An antibody Fv on a lysine-edged face of a Streptomyces acyl carrier protein

A single lysine, standing where a helix gives way to a loop, was the most distinctive residue of this site. Its long chain could lie against aromatic rings, its charge could pair with acids, and its backbone was open to hydrogen bonding. Around it lay a mixed surface of nonpolar, acidic and basic residues. The target was an acyl carrier protein from Streptomyces, one of the small proteins that carry growing acyl chains during biosynthesis. The binder was an antibody Fv, made of a heavy-chain domain (VH) and a light-chain domain (VL).

Target sequence: METVYQMMATTLSEHFGVPEDHIHPDATFEELDVDSLARAEMLAVVEGRLKVTLDQEPGGLTLGEAAARIERLLAGGTGGAATAAAPPPGTGPASLPGPLL
Starting design, VH and VL: VH: EVQLQESGPSLVKPSQTLSLTCSVTGDSVTSNVWSWIRKFPGNKLEYMGYINYIGDTGYHPSLKSRISITRDTSKNQYYLQLNSVTTEDTATYYCASELDDVWGAGTTVTVSS VL: DIVLTQSPATLSVTPGDSVSLSCRASQSVYRVLHWYQQKSHESPRLLIKYATKSDSGIPSRFSGSGSGTDFTLSINSVETEDFGMYFCQQDYKQLDTFGGGTKLEIK

Here is the predicted structure of the unmutated complex.
């Protein structure tokens, strides 16, 4: 099964031409020269594949942190509180209204 | 490796409800995006809808008044219900995993009196 | 709702011919467009994902191109095993949709 990180990495390499050897979990979007438009398009690909709505802009996060945030959101909906106990990398108690715009 | 198998009736009368089961092996029914797709006799494919990781569903607009997709985590299965069928619902029905690009073998359902 | 329009509806060719199949989207799907082959009595088989990336084990005579709204599947030197239906699919943002299909048949 393709993980969220793998979806993000594939999108960056296939859609935006980011060299595969630059793509790793500790890289940030800024370090990869990925602007806000490219990040929004990447989110759209992830949303389409996962059939979810994502509202968080990942600028400033590493790829690993952004992927972990998304996976935590997915796990929180399955009724298992144990998966929600994973430490969130910067998504703390959301100040966001509603279902995580 | 993910494997999917459809089961259900091959013949349904008009106005009845079509009910199909997809049995999943090699993955949890809560760990993927699961879909129902059908192929009409004219070789046209229709994406009917999905159920995602958290149990949320999305349905084709032309079907959303009469379709339901549900799952049973204890049986590792997910289901299609299509109410009020007509002869235009005659098709081969596939279950599929969206993230693995794996399809079941398909089951042909005929709607006729 | 994203409509995918495939053309031509039917393509009659002799083995050895090279062909191109078209898929046009009603709005941009970027590169989130996949190509499937379906032979008689078989389930659909993924050929090309993300417009250009061949799936594992797909013969090199299949290739994909395009982005945005216009996409092409090319088959160089069609073999007898290639006859069947070809579908494009998008899974960008909205519900997946399929094109109407192109039937590749022997002349």
């Amino acid at each position: 099964m393709e993980t969220v990180y793998q979806m993000m990495a594939t999108t960056l390499s296939e859609h935006f031409g980011v060299p595969e050897d630059h793509i790793h979990p500790d890289a940030t979007f800024e370090e990869l020269d990925v602007d806000s438009l490219a990040r929004a398009e990447m989110l759209a690909v992830v949303e389409g594949r996962l059939k979810v709505t994502l509202d968080q802009e990942p600028g400033g996060l590493t790829l690993g942190e952004a992927a972990a945030r998304i996976e935590r959101l997915l796990a929180g909906g399955t009724g298992g509180a144990a998966t929600a106990a994973a430490p969130p990398p910067g998504t703390g108690p959301a100040s966001l209204p509603g279902p995580l715009l | 490796e993910v494997q999917l198998q459809e089961s259900g009736p091959s013949l349904v009368k008009p106005s009845q409800t079509l009910s199909l089961t997809c049995s999943v092996t090699g993955d949890s029914v809560t760990s993927n995006v699961w879909s129902w797709i059908r192929k009409f006799p004219g070789n046209k494919l229709e994406y009917m809808g999905y159920i995602n990781y958290i149990g949320d569903t999305g349905y084709h607009p032309s079907l959303k008044s009469r379709i339901s997709i549900t799952r049973d985590t204890s049986k590792n299965q997910y289901y299609l219900q299509l109410n009020s069928v007509t002869t235009e619902d005659t098709a081969t029905y596939y279950c599929a995993s969206e993230l693995d690009d794996v399809w079941g073998a398909g089951t042909t359902v005929t709607v006729s009196s | 709702d994203i409509v995918l329009t495939q053309s031509p509806a039917t393509l009659s060719v002799t083995p050895g011919d090279s062909v191109s199949l078209s898929c046009r989207a009603s709005q941009s799907v970027y590169r989130v467009l996949h190509w499937y082959q379906q032979k008689s009595h078989e389930s659909p088989r993924l050929l090309i994902k993300y417009a250009t990336k061949s799936d594992s084990g797909i013969p090199s005579r299949f290739s994909g191109s395009g982005s945005g709204t216009d996409f092409t599947l090319s088959i160089n030197s069609v073999e007898t095993e290639d006859f069947g239906m070809y579908f494009c699919q998008q899974d960008y943002k909205q519900l997946d949709t399929f094109g109407g299909g192109t039937k590749l048949e022997i002349k």

Residues are numbered sequentially along each chain. The structures and binding effects described here were all computed, and only experiments could confirm them.

The lysine was target Lys51. In the starting design, VH Val33 and Tyr50 packed on it, the side chain of VH Asn52 hydrogen-bonded to its backbone, and VL Asp96 formed a salt bridge with it. VH Leu99 lay among target Met1, Met7, Arg49 and Leu50, while VL covered the helical residues around His15 and Glu41. Each variant below was compared with the reference, meaning the best design up to that point.

Predicted affinity after VH Ile54→Leu + VL Arg31→Phe stood far above that of the starting design, and this variant became the reference. In CDR-H2, Leu54 kept the packing of Ile54 on target Leu74 and Gly77. In CDR-L1, Arg31 had packed on target His15 and hydrogen-bonded to its backbone; Phe31 packed on Thr11, His15 and Val45. The binder also shifted, and VL Asp91 gained packing on Arg49. Arginine's charge may have been of little use beside His15, where it had no acidic partner, but the two substitutions were not separated.

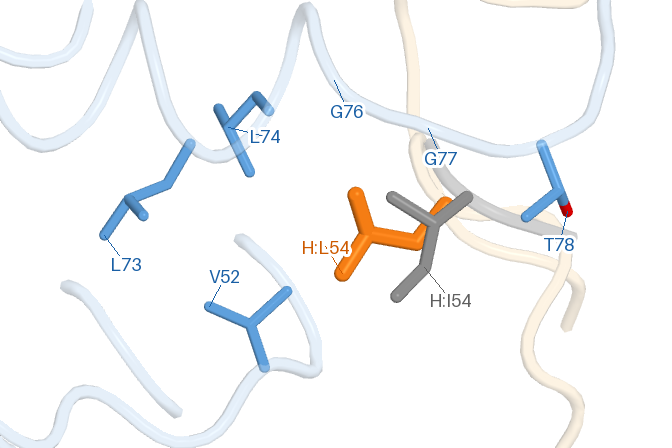
VH Ile54→Leu, with the old side chain in gray, the new one in orange and target residues including Leu73, Leu74 and Gly77 in blue; the old binder is laid onto the new pose. These views use one predicted model apiece and draw its polar contacts as dashes; the text counts only contacts that most of the models share.

With VH Tyr53→Asn + Asp101→Glu, the complex was predicted to form about as readily as before, and the reference was kept. Tyr53, in CDR-H2, had packed on target Leu50 and Leu74; the smaller, polar Asn53 retained only Leu74. In CDR-H3, Glu101 preserved the salt bridge of Asp101 with target Arg49 but brought its negative charge close to Glu2. That preserved salt bridge may have helped to hold the prediction level, though the pair cannot show what each substitution did alone.

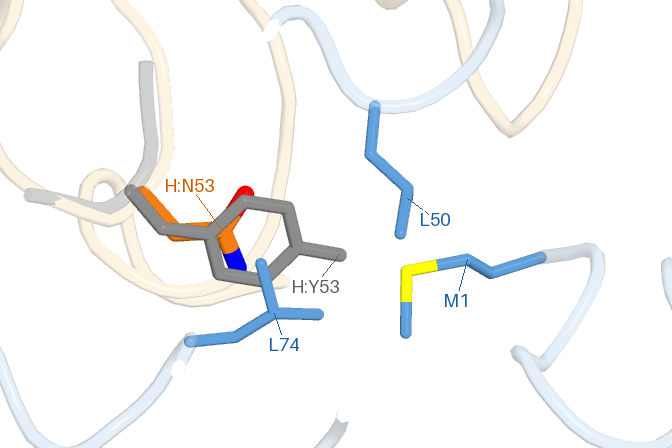
VH Tyr53→Asn beside target Met1, Leu50 and Leu74.

Our model estimated that VL Phe31→Gln left binding about unchanged, so Phe31 stayed in the reference. The phenyl ring had packed on target Thr11, His15 and Val45. Gln31 packed on Glu14 and His15 instead, exchanging part of a nonpolar contact for a more polar one as the binder shifted. This part of the surface, with its mixed polarity, probably tolerated either kind of side chain.

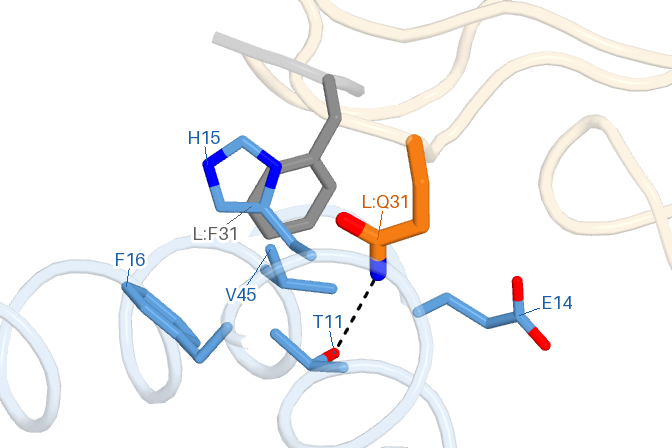
VL Phe31→Gln beside target Thr11, Glu14, His15, Phe16 and Val45.

Carrying VL Thr52→Ser, the binder was predicted to bind the target about as well as before, and the reference did not change. Thr52, in CDR-L2, had made no lasting contact with the target, and Ser52 did no more than graze Glu14. Both side chains are small and bear a hydroxyl group. With so little contact on either side of the exchange, there was probably little to gain or lose.

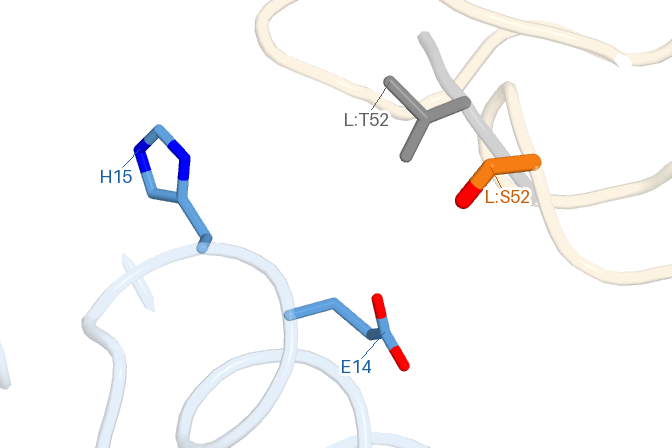
VL Thr52→Ser beside target Glu14 and His15.

The predicted effect of VL Lys93→Arg + Asp96→Met on binding was negative, and the reference stood. Both positions lie in CDR-L3. Lys93 had lacked a lasting contact, whereas Arg93 formed a salt bridge with target Glu41. Met96, however, made no lasting contact where Asp96 had formed a salt bridge with Lys51. VH Glu98 gained a salt bridge with that lysine, but VL Lys49 lost one with Glu2. Losing the acid at VL 96 may have outweighed the new charge pairs, although the substitutions were made together.

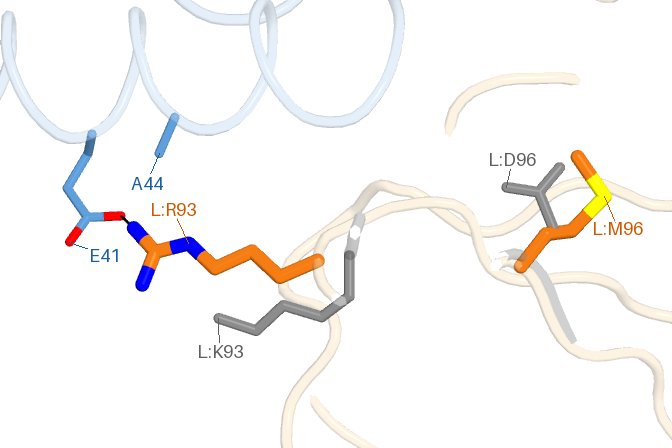
VL Lys93→Arg and Asp96→Met near target Glu41 and Ala44, with the old binder laid onto the new pose.

Predicted affinity after VH Thr30→Leu + Asn52→Leu stood far below that of the reference, which was retained. Position 30, in CDR-H1, had no lasting target contact before or after. At position 52, in CDR-H2, the side-chain hydrogen bond from asparagine to the backbone of target Lys51 gave way to leucine packing on that residue. VH Val33 and Leu99 lost packing on Leu50, and Leu99 also lost its backbone hydrogen bond with Glu2. New contacts at Met1 and Ala75 did not rescue the prediction. Leucine's side chain cannot hydrogen-bond, a likely part of the loss.

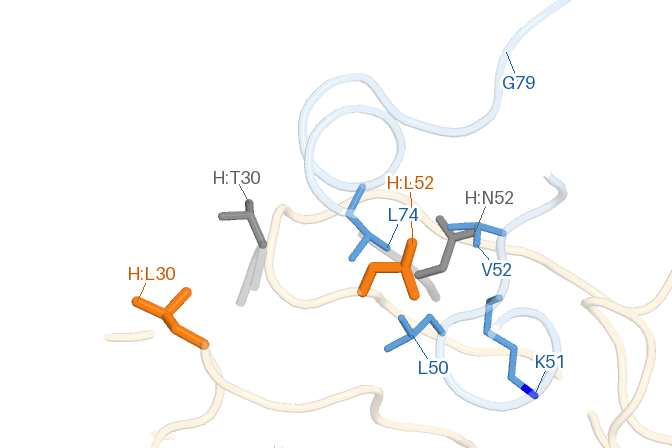
VH Asn52→Leu and Thr30→Leu near target Leu50, Lys51, Val52, Leu74 and Gly79.

With VL Phe31→Tyr + Asp96→Gln, the complex was predicted to form less readily, and the reference was kept. Tyr31 preserved the packing of Phe31 on target Thr11, His15 and Val45 and added a hydrogen bond to Thr11. Gln96 only grazed Lys51, where Asp96 had formed a salt bridge. Elsewhere, VL Lys49 lost its salt bridge with Glu2, and VL Asp91 lost its packing on Arg49. Neutral glutamine cannot replace an acid in a salt bridge, which may have contributed to the decline, though both substitutions were present.

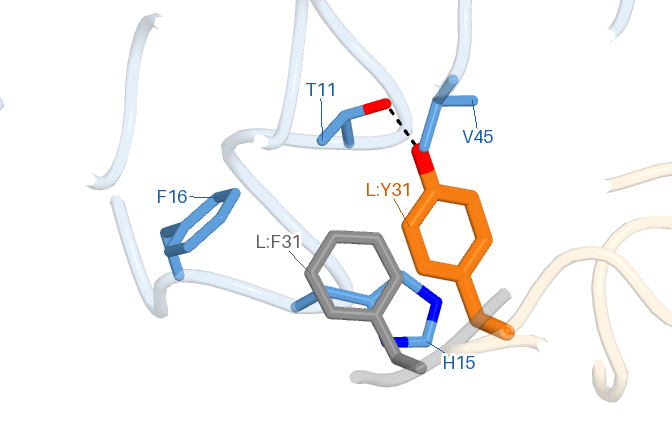
VL Phe31→Tyr beside target Thr11, His15, Phe16 and Val45.

Our model estimated that VL Tyr50→Leu + Asp96→Glu diminished binding, so neither was carried forward. In the reference, Tyr50 of CDR-L2 hydrogen-bonded to target Glu2 and packed on Glu2, Thr10 and Arg49. Leu50 kept none of this, making only a hydrogen bond from its own backbone to His15. Glu96 maintained the salt bridge with Lys51 and packed on it. VL Gln94 gained contacts with Lys51 and Val52, while VH Leu99 lost contacts with Glu2 and Met7. The loss of tyrosine's polar and aromatic contacts is a plausible cause, but Glu96 was not tested apart from it.

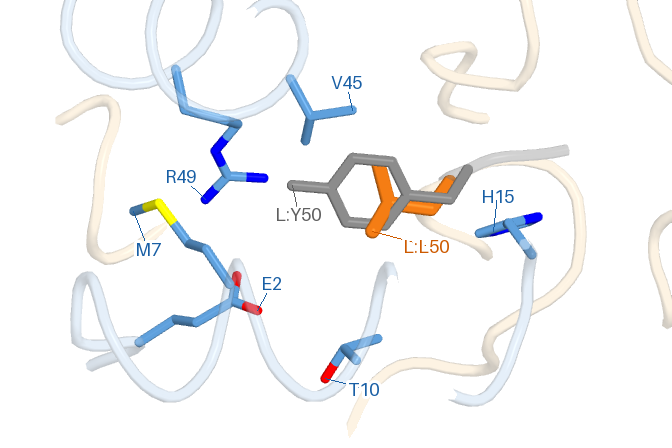
VL Tyr50→Leu beside target residues including Glu2, Thr10, His15 and Arg49.

Carrying VH Leu99→Phe + VL Lys53→Ser, the binder was predicted to bind the target less readily, and the reference remained in place. In CDR-H3, Phe99 packed on target Glu2, Met7 and Leu50, losing leucine's packing on Met1, and its backbone hydrogen-bonded to Arg49 rather than Glu2. In CDR-L2, Lys53 had packed on Thr10; Ser53 hydrogen-bonded to Glu14. VL Lys49 also lost its salt bridge with Glu2. The larger ring may have suited the space around VH 99 less well than leucine, but the serine could share responsibility.

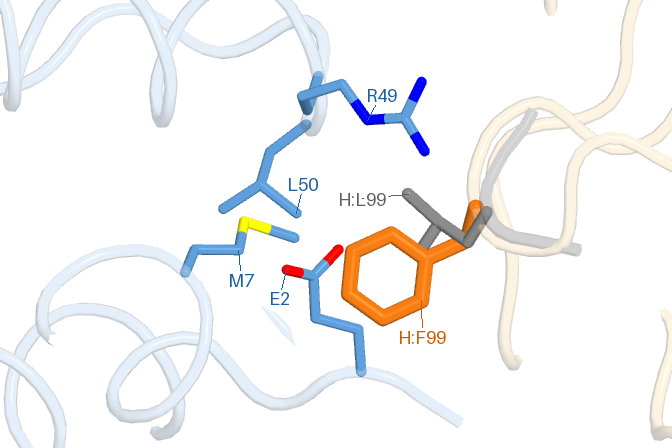
VH Leu99→Phe beside target Glu2, Met7, Arg49 and Leu50, with the old binder laid onto the new pose.

The predicted effect of VL Phe31→Ala on binding was close to neutral, and Phe31 was kept. Alanine removed the ring and its packing on target Thr11 and Val45, leaving only a glancing contact with His15. After a shift of the binder, VL Tyr92 packed on Val45. That nonpolar contact may have compensated in part for the missing ring.

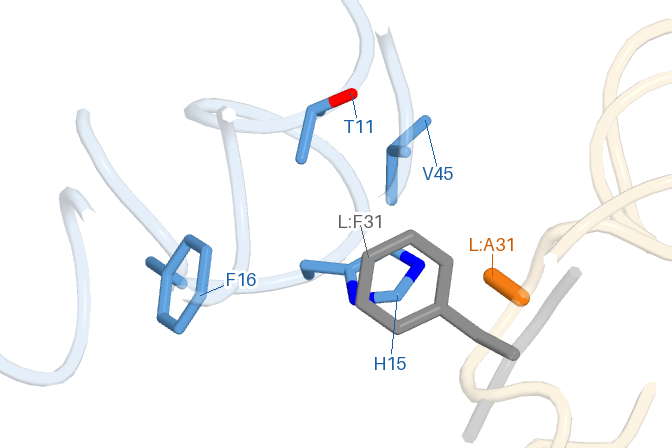
VL Phe31→Ala beside target Thr11, His15, Phe16 and Val45.

Predicted affinity after VH Tyr50→Leu + VL Asp96→Glu stood far below that of the reference, which did not change. Tyr50, in CDR-H2, had packed on target Lys51, and VL Asp96 had formed a salt bridge with the same residue. The model found no dependable placement for this variant, so its new contacts could not be read. Losing the aromatic ring beside Lys51 may have been costly, but the structure neither establishes this nor separates the two substitutions.

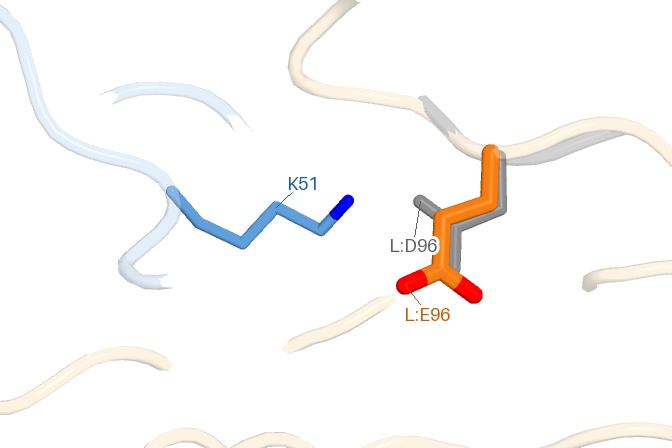
VL Asp96→Glu near target Lys51, with the variant laid onto the earlier design's pose.

With VH Leu99→Tyr + VL Asp96→Gln, the complex was predicted to form far less readily, and the reference was retained. Tyr99 packed on target Met1, Glu2, Met7 and Leu50, and its side chain hydrogen-bonded to the backbone of Glu2. Its own backbone hydrogen-bonded to Arg49. Gln96, by contrast, barely met Lys51 and lost the salt bridge. VH Asp100 lost packing on Met1, VL Lys49 its salt bridge with Glu2, and VL Tyr50 its packing on Thr10. The missing charge pair at VL 96 may have contributed, but the individual effects remained unresolved.

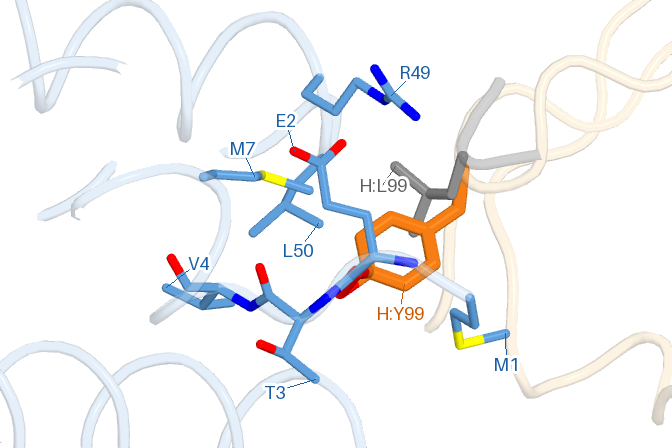
VH Leu99→Tyr beside target residues including Met1, Glu2, Met7 and Leu50, with the old binder laid onto the new pose.

Our model estimated that VH Asn52→Trp sharply diminished binding, and Asn52 stayed in the reference. Its side chain had hydrogen-bonded to the backbone of target Lys51. Tryptophan is much larger and mostly nonpolar, so it may have been a poor replacement for that compact polar group. No trustworthy arrangement of the complex emerged, however, and the new contacts could not explain the result.

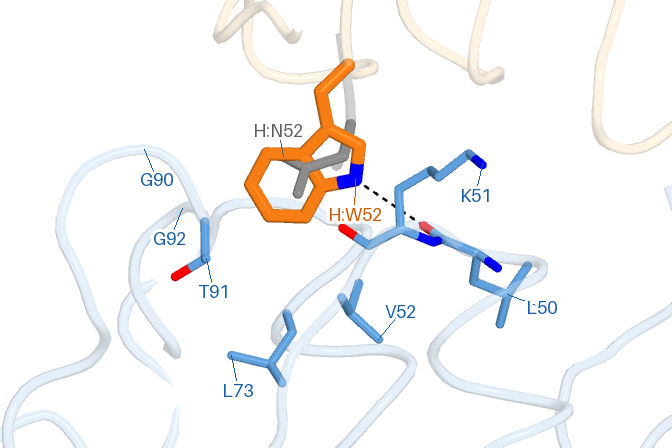
VH Asn52→Trp near target residues including Leu50, Lys51, Val52 and Leu73.

Carrying VH Val33→Glu + VL Tyr92→Val, the binder was predicted to bind the target far less readily, and the reference was unchanged. Val33, in CDR-H1, had packed on target Leu50 and Lys51; Tyr92, in CDR-L3, had packed on Ala44. The modelled complex was again too uncertain to show what replaced those contacts. A charged glutamate would be expected to suit nonpolar Leu50 poorly, even with Lys51 nearby, but the smaller valine at VL 92 may also have mattered.

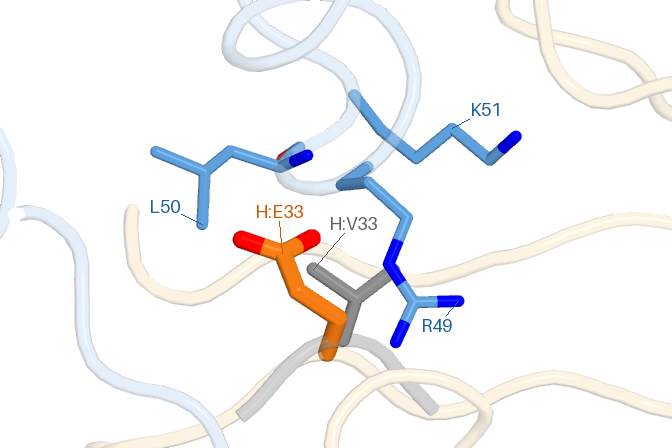
VH Val33→Glu near target Arg49, Leu50 and Lys51, with the variant laid onto the earlier design's pose.

The predicted effect of VH Tyr53→Met on binding was positive, and this variant became the new reference. Tyr53 had packed on target Leu50 and Leu74; Met53 packed on Leu74 alone after the binder shifted. The improvement therefore did not come from touching more residues at this position. Methionine's flexible, nonpolar chain may simply have suited Leu74 well.

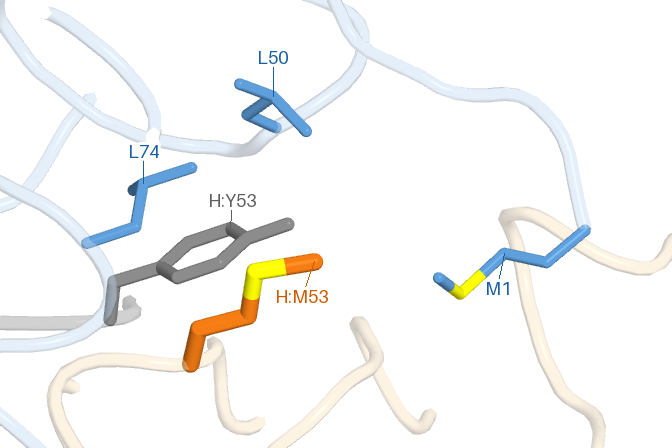
VH Tyr53→Met beside target Met1, Leu50 and Leu74.

Predicted affinity after VL Tyr30→Leu + Gln94→Lys stood above that of the reference, and both substitutions were carried forward. Leu30, in CDR-L1, kept the packing of Tyr30 on target His15 and Glu41. In CDR-L3, Gln94 had only skimmed Lys51, whereas Lys94 packed on Lys51 and Val52 and hydrogen-bonded to Thr53. Its backbone also hydrogen-bonded to Lys51, and VH Glu98 gained packing there. The longer side chain may have helped by extending contact along the loop, despite its positive charge near Lys51, but the pair shares the credit.

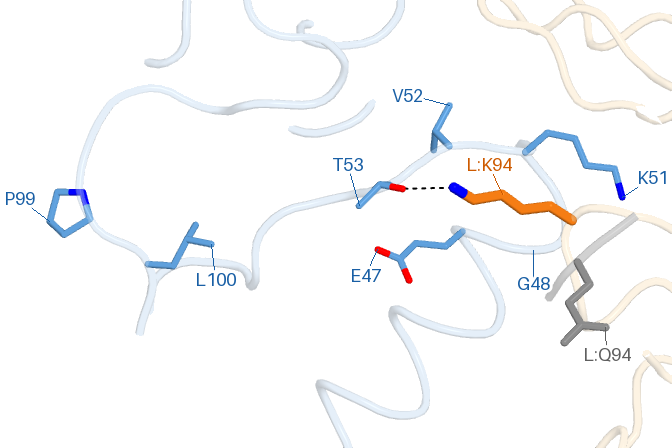
VL Gln94→Lys beside target residues including Lys51, Val52 and Thr53.

This last variant was the best design overall, with predicted binding far better than that of the start. It combined VH Tyr53→Met and Ile54→Leu with VL Tyr30→Leu, Arg31→Phe and Gln94→Lys.

Final design, VH and VL: VH: EVQLQESGPSLVKPSQTLSLTCSVTGDSVTSNVWSWIRKFPGNKLEYMGYINMLGDTGYHPSLKSRISITRDTSKNQYYLQLNSVTTEDTATYYCASELDDVWGAGTTVTVSS VL: DIVLTQSPATLSVTPGDSVSLSCRASQSVLFVLHWYQQKSHESPRLLIKYATKSDSGIPSRFSGSGSGTDFTLSINSVETEDFGMYFCQQDYKKLDTFGGGTKLEIK

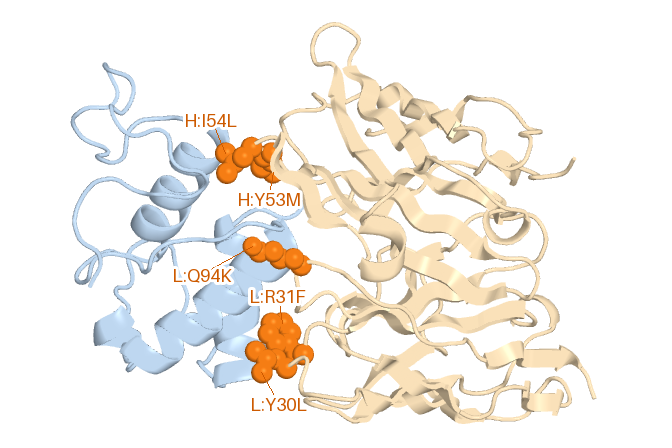
The whole final complex, with the target in pale blue, the binder in pale orange and the side chains that differ from the start as orange spheres.

The predictions favored a binder that met Lys51 in several ways at once. At VH 52, they favored a compact polar side chain able to hydrogen-bond to the lysine's backbone: tryptophan alone was predicted to be far worse, and leucine fared badly in a pair. VH Tyr50 and Val33 also deserved caution, since the variants replacing them fell far behind, though each included a second substitution. An acid at VL 96 was a sensible choice for pairing with Lys51. Every variant that removed it was predicted to be worse, always alongside another change, while glutamate kept the salt bridge but was never tested alone.

Near the target's first residues, leucine at VH 99 and tyrosine at VL 50 were the safer choices, again with doubt because their replacements came in pairs. Against target Leu74, a nonpolar chain was favored at VH 53, where methionine gave a clear predicted gain on its own; leucine at VH 54 also packed there in the final design. VL 94 could hold a long polar or charged chain reaching Val52 and Thr53, and VL 30 a nonpolar one against His15 and Glu41, although those gains were not separated. VL 31 was permissive, with phenylalanine, glutamine and alanine predicted to be nearly equivalent. The main things to avoid were bulk at VH 52, loss of the acid facing Lys51, and the assumption that more contacts at one position must mean stronger binding.